Designing a minibinder against a FadR/GntR family regulator

A mostly nonpolar protein surface poses a problem of fit: a binder must shield its greasy side chains from water without crowding them or stranding polar groups. Here that surface belongs to a FadR/GntR family transcriptional regulator from an unclassified Arthrobacter, and the binder has 77 residues. Nothing here comes from an experiment, as all structures and effects on binding are model predictions.

Target sequence: MAMRPDQVSVGLIEMRRMVETGAAALAAKRYTPEQAERMRECIADMKRFHDSGDLDRFVEADIGFHDAVLKASGNPFVRALFAQLGQLLYVTRRETSAVEVIQQHAIDYHQRVLDSILSGDAERSRQAMDEHMDQTNADYERYVRGAKS

Starting binder: SRKEQLEDLLEALKIAADAIKAAASSESAGSPVTQYIKEKLKKIMEKLFKIADKIATPDDVDILKEVAKLRKWLKKQ

The predicted pose of the binder on its target:
Amino acid sequence: MAMRPDQVSVGLIEMRRMVETGAAALAAKRYTPEQAERMRECIADMKRFHDSGDLDRFVEADIGFHDAVLKASGNPFVRALFAQLGQLLYVTRRETSAVEVIQQHAIDYHQRVLDSILSGDAERSRQAMDEHMDQTNADYERYVRGAKS
Amino acid sequence: SRKEQLEDLLEALKIAADAIKAAASSESAGSPVTQYIKEKLKKIMEKLFKIADKIATPDDVDILKEVAKLRKWLKKQ
């Protein structure tokens, strides 16, 4: 795929926003204890691999958190949409997560999303994921796109 | 239930359509990246239309109207 990373990330962030905010709202209503534990594990793994400097494992845990939210949504068709992003998501997250402060921001906002889902409040969860998409876009603009200009 | 599956499917179709629209209005709308994303989303929408055809009954009038609107819209994309 001969694409510029900044072009991939911008389009990808907007597509993710459409898919993932709805999924978070559903997850707040539908998650199981096992799915909650999986989401916790993904964040714990992100922290661990951030501390150890293992970028590939960090990116896997980051994507795993989002997949866990989609699974907790209980809508297999919405999860299938997310699955289509596969390699695109990995490549773009690896590039942006090479910027270490972005890793910390992702951990912080994933925790906000998880806390919202565990509260059972669908609208709070939608907002938390939307704010995470805003954070992702802002970090991309500031640390990836801005650094190249 | 079958009704819940149809509702989940319609929701996914609406999301996919919105994602295609968002990609088309981005600053990189004409790029190979945007075409790649649109192609992936179109393929999954086509699969979802087939699933809707298999599980819907004549009693699912409102959902089928929504699906038909999205099917017609997709042909123009």
């Amino acid at each position: 795929m001969a694409m510029r990373p900044d072009q991939v990330s911008v389009g990808l962030i907007e597509m993710r926003r459409m898919v993932e905010t709805g999924a978070a709202a559903l997850a707040a209503k539908r998650y199981t204890p096992e799915q909650a534990e999986r989401m916790r594990e993904c964040i714990a793994d992100m922290k661990r691999f951030h501390d150890s400097g293992d970028l590939d494992r960090f990116v896997e845990a980051d994507i795993g958190f989002h997949d866990a939210v989609l699974k907790a949504s209980g809508n297999p068709f919405v999860r299938a949409l997310f699955a289509q992003l596969g390699q695109l998501l990995y490549v773009t997250r690896r590039e942006t997560s090479a910027v270490e402060v972005i890793q910390q921001h992702a951990i912080d906002y994933h925790q906000r999303v998880l806390d919202s889902i565990l509260s059972g409040d669908a609208e709070r969860s939608r907002q938390a994921m939307d704010e995470h998409m805003d954070q992702t876009n802002a970090d991309y603009e500031r640390y990836v796109r801005g650094a190249k200009s | 239930s079958r009704k819940e599956q149809l509702e989940d499917l319609l929701e996914a179709l609406k999301i996919a359509a919105d994602a295609i629209k968002a990609a088309a209005s981005s600053e990189s709308a004409g790029s190979p990246v945007t075409q790649y994303i649109k192609e992936k989303l179109k393929k999954i929408m086509e699969k979802l239309f087939k699933i809707a055809d298999k599980i819907a009954t004549p009693d699912d009038v409102d959902i089928l109207k929504e699906v038909a609107k999205l099917r017609k819209w997709l042909k123009k994309q």

Each step alters the working design, the best binder so far, and is compared with it. Substitutions are always in the binder.

1. What does L41A do in the second helix? Result: Predicted affinity falls sharply. L41 only grazes target M15 and L81, and alanine keeps just the brush with M15. Neighbouring contacts also shift, so leucine may support the packing around it.

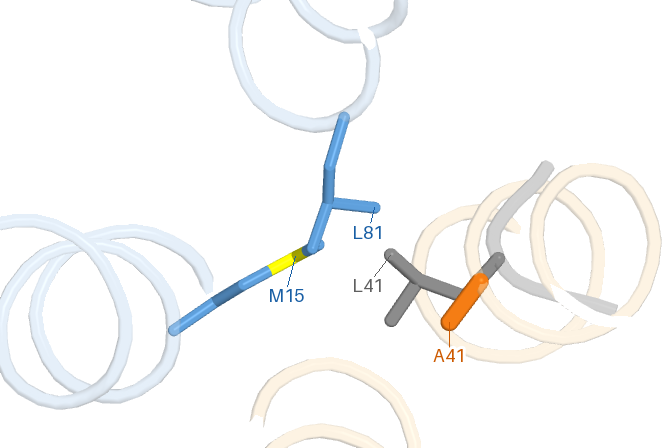
L41A near target M15 and L81, with the old side chain gray, the new one orange and target residues blue. In every panel, a dashed line is a polar contact in that particular model; the discussion ignores those that don't recur across predictions.

2. How does D18Y fare in the first helix? Result: The modelled interaction gets weaker. Aspartate and tyrosine both rest against target M18, so the ring finds no new partner, and the contacts leave the decline unexplained.

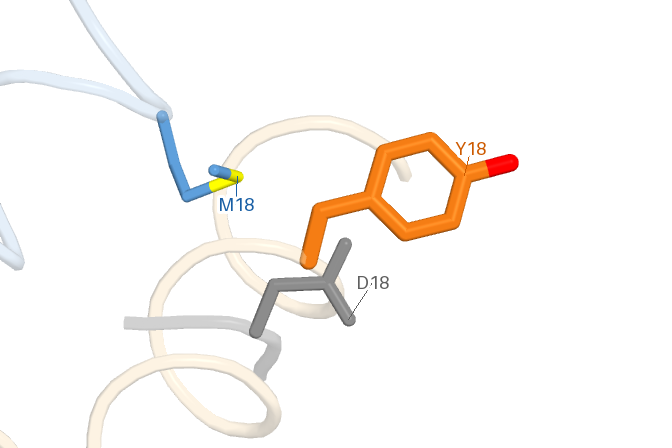
D18Y beside target M18.

3. What follows from A12V/A22Y/V33A? Result: Predicted affinity drops steeply, and the binder cannot be placed reliably. Originally A12 sits against target F77 and V78, A22 skims E14, and V33 meets M3 and V8. Crowding from the enlarged residues or lost packing at 33 could be responsible.

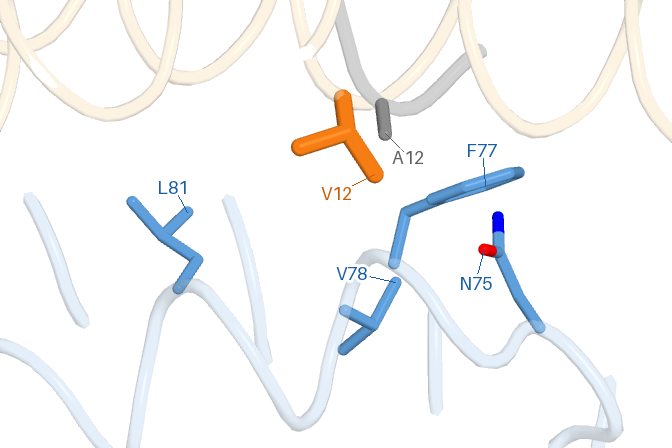
A12V with target N75, F77, V78 and L81.

4. What happens with I15Q? Result: The design is far inferior by the score, with no dependable bound arrangement. In the first helix, I15 nestles against target V19, V78 and L81. A polar amide probably pays heavily for leaving water to enter this nonpolar patch.

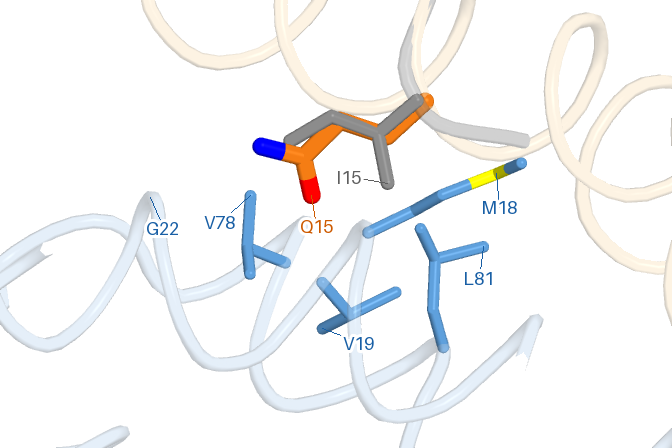
I15Q with target M18, V19, G22, V78 and L81.

5. What about D18T? Result: Predicted affinity decreases. Threonine touches target M18 just as aspartate does. Since both a large and a small uncharged replacement lose ground, the negative charge may matter, though no salt bridge shows it.

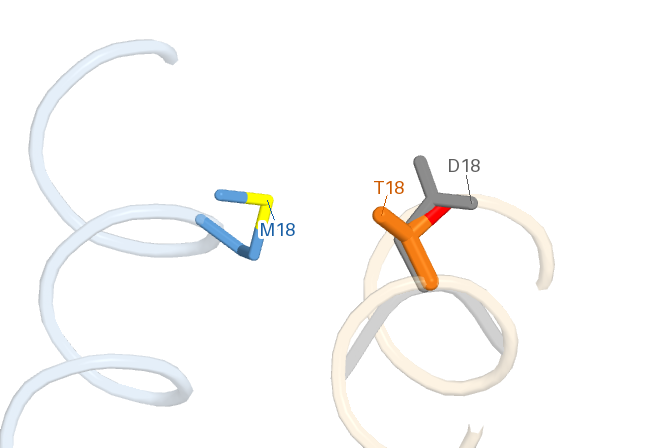
D18T next to target M18.

6. How does the binder respond to I15L/A19I/K40L? Result: The modelled interaction gets much weaker, and its geometry becomes uncertain. The changes affect I15 in its nonpolar patch, A19 against target M18, and K40 against Q84. Isoleucine may be too bulky at 19, but the three effects cannot be separated here.

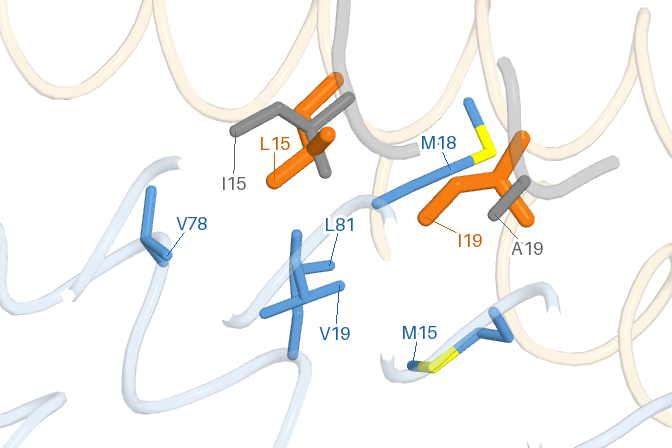
I15L and A19I with target M15, M18, V19, V78 and L81.

7. What comes of Y36E/L41S/I44L, all in the second helix? Result: Predicted affinity falls a long way, with no trustworthy placement of the binder. Beforehand, Y36 lies on target M1, L41 grazes M15 and L81, and I44 meets L81 and Q84. Shrinking L41 is costly in step 1 and may contribute again.

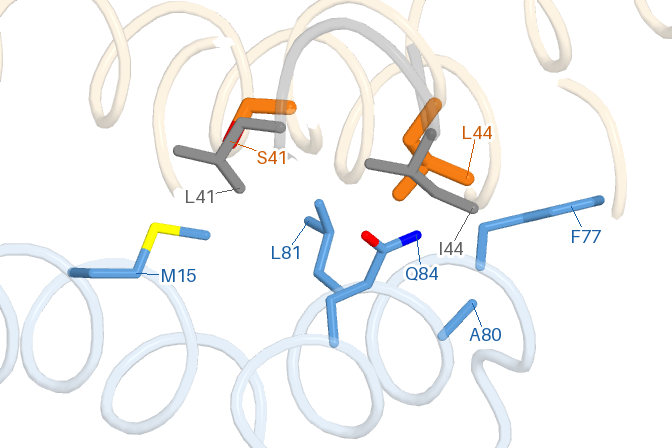
I44L and L41S with target M15, F77, A80, L81 and Q84.

8. Does V33I/I44V/I51N make a difference? Result: Predicted affinity is about level, and the working design stays as it is. I33 adds target L88 to valine's partners, M3 and V8. V44 keeps L81 and Q84, while position 51 still only brushes F77. These changes appear tolerated, although opposing effects could cancel.

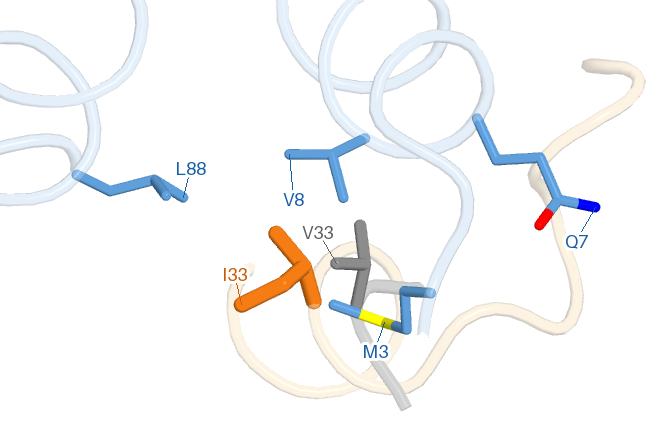
V33I with target M3, Q7, V8 and L88.

9. Where does D8Q/A12F/D18K lead? Result: By the score it is greatly inferior, and no convincing complex emerges. In the working design, D8 forms a salt bridge with target R30 and a backbone hydrogen bond with N75. Glutamine lacks the charge for that bridge, phenylalanine may crowd target F77 and V78, and lysine reverses the charge beside M18. Any of these could contribute.

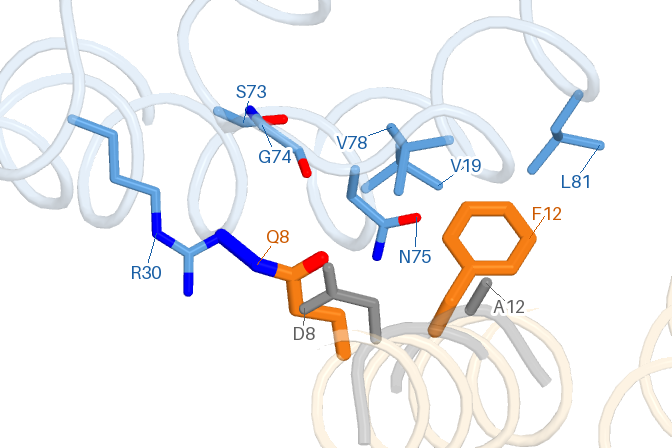
D8Q and A12F with target residues including R30, N75, V78 and L81.

10. What does I15L do alone? Result: Predicted affinity decreases. Leucine retains target V78 but loses V19 and L81. Binder A19 also slips off target M18, while A22 settles against E14. The two isomers are similarly greasy, so shape seems to matter as well.

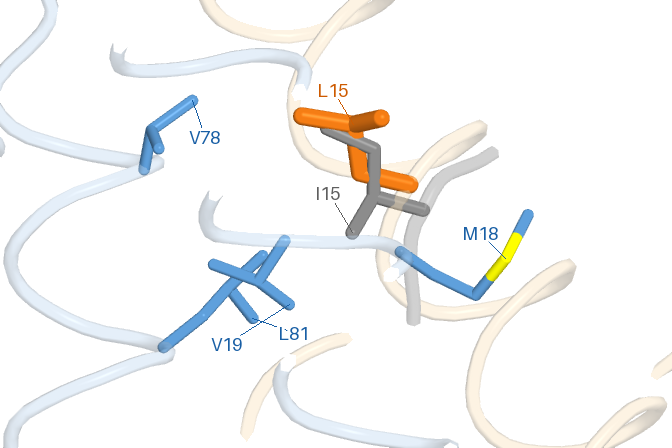
I15L with target M18, V19, V78 and L81.

11. How does A23L/I44T turn out? Result: Predicted affinity rises, and this becomes the working design. In the first helix, A23 has no lasting contact, whereas L23 reaches target G11, where the absence of a side chain plausibly leaves room. T44 keeps L81 and trades Q84 for A80. Binder A22, Y36 and I37 also gain target M18, L85 and L12, respectively. The helices may seat better, but neither substitution can be credited alone.

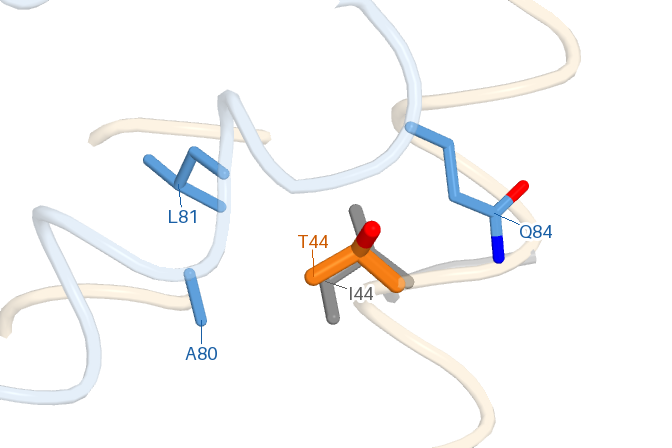
I44T with target A80, L81 and Q84.

12. What is the effect of L48F in the second helix? Result: The modelled interaction gets stronger, and F48 is carried forward. Leucine contacts only target F77, while phenylalanine spans F77, A80 and L81. The broad ring probably buries more of this nonpolar surface.

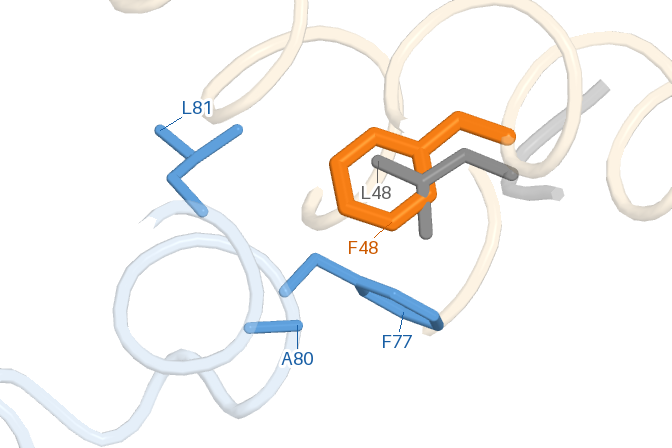
L48F with target F77, A80 and L81.

13. What does L9G/A16G/P32G bring? Result: Predicted affinity decreases greatly. L9 and A16 rest on target F77 and L81, respectively, which the glycines hardly reach. Position 32 exchanges packing on M3 for a faint touch of M1. Despite some gains elsewhere, binder F48 loses A80 and L81. Glycine removes packing surface and may also loosen the helices.

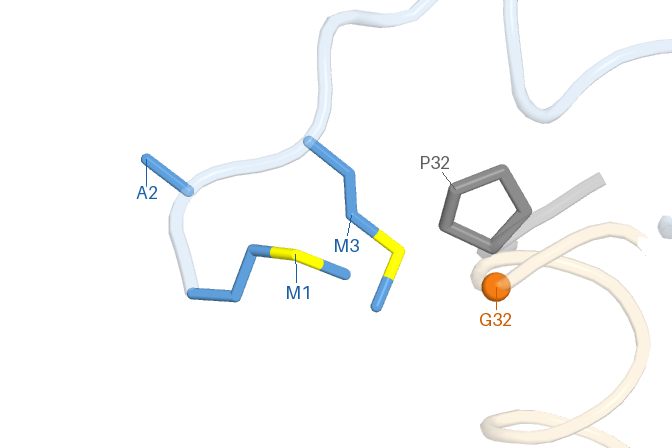
P32G near target M1, A2 and M3.

14. And L9V/A16L/G30Y? Result: The modelled interaction gets far weaker. Positions 9 and 16 still meet target F77 and L81, and loop position 30 makes no lasting contact with either side chain. Binder I51 gains F77, but F48 loses L81. Leucine at 16 might crowd that spot, though such modest contact changes hardly explain so large a loss.

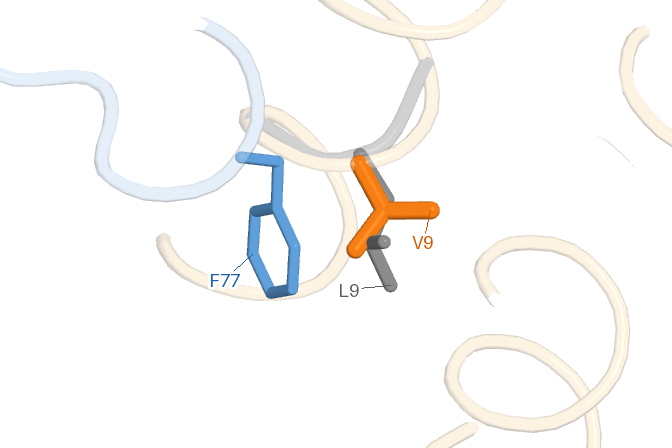
L9V beside target F77.

15. Does A22S matter? Result: Predicted affinity is essentially unchanged, so A22 stays. Both residues lie against target M18, suggesting that this first-helix position accepts a small hydroxyl without profiting from it.

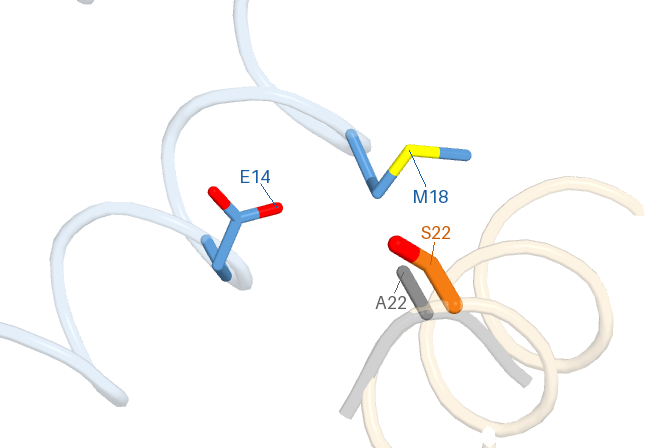
A22S with target E14 and M18.

16. How does Q5K/I15M/A52V compare? Result: Predicted affinity increases, and all three are kept. K5 lies against target F77, which glutamine only skims. I15, by now packed only on target V19, gives way to a methionine reaching G22, L26 and V78, and binder A19 gains target M15. Position 52 makes no lasting contact before or after. Methionine's flexible, nonpolar chain plausibly suits the patch, but it is not tested alone.

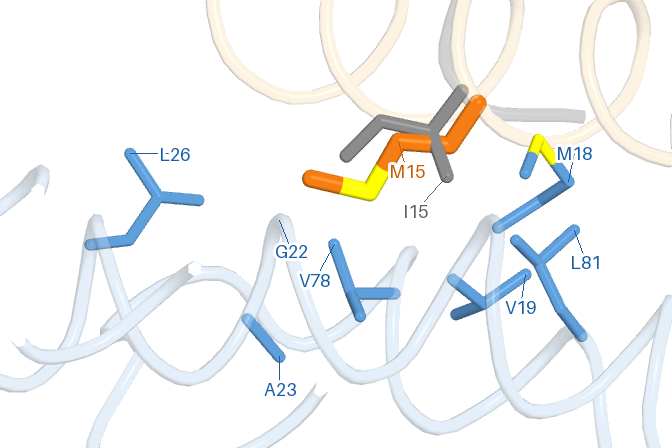
I15M with target residues including V19, G22, L26 and V78.

The best design overall comes from step 16 and carries Q5K/I15M/A23L/I44T/L48F/A52V. It is far superior to the start by the score, and its interface is predicted with confidence.

Final binder: SRKEKLEDLLEALKMAADAIKALASSESAGSPVTQYIKEKLKKTMEKFFKIVDKIATPDDVDILKEVAKLRKWLKKQ

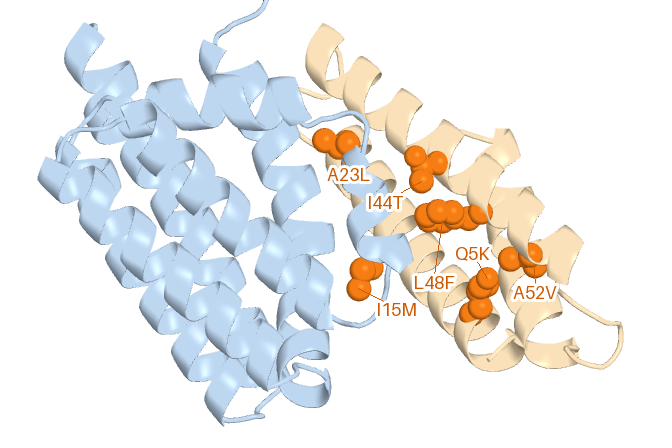
The final complex, with the target pale blue, the binder pale orange and side chains that differ from the start as orange spheres.

What does this target want from a binder? The predictions favor close nonpolar packing from two helices. Target F77, V78 and L81 form a central patch, covered by binder L9, small residues at 12 and 16, leucine at 41, the compact T44 and an aromatic ring at 48. Position 15 does best with isoleucine or, in the final combination, methionine. Further along, binder A19 and A22 lie against target M18, L23 covers G11, and V33, Y36 and I37 meet a surface that includes V8, L12, L85 and L88.

Polar groups complete the final modelled interface: binder D8 and E11 hydrogen-bond with target N75, E11 forms a salt bridge with R30, and K40 hydrogen-bonds with Q84. The predictions favor keeping D18 and avoiding glutamine or leucine at 15 and alanine at 41. They also argue against added bulk at 12, 16 or 19 and glycine in the contacting helices, though that evidence comes only from combined substitutions.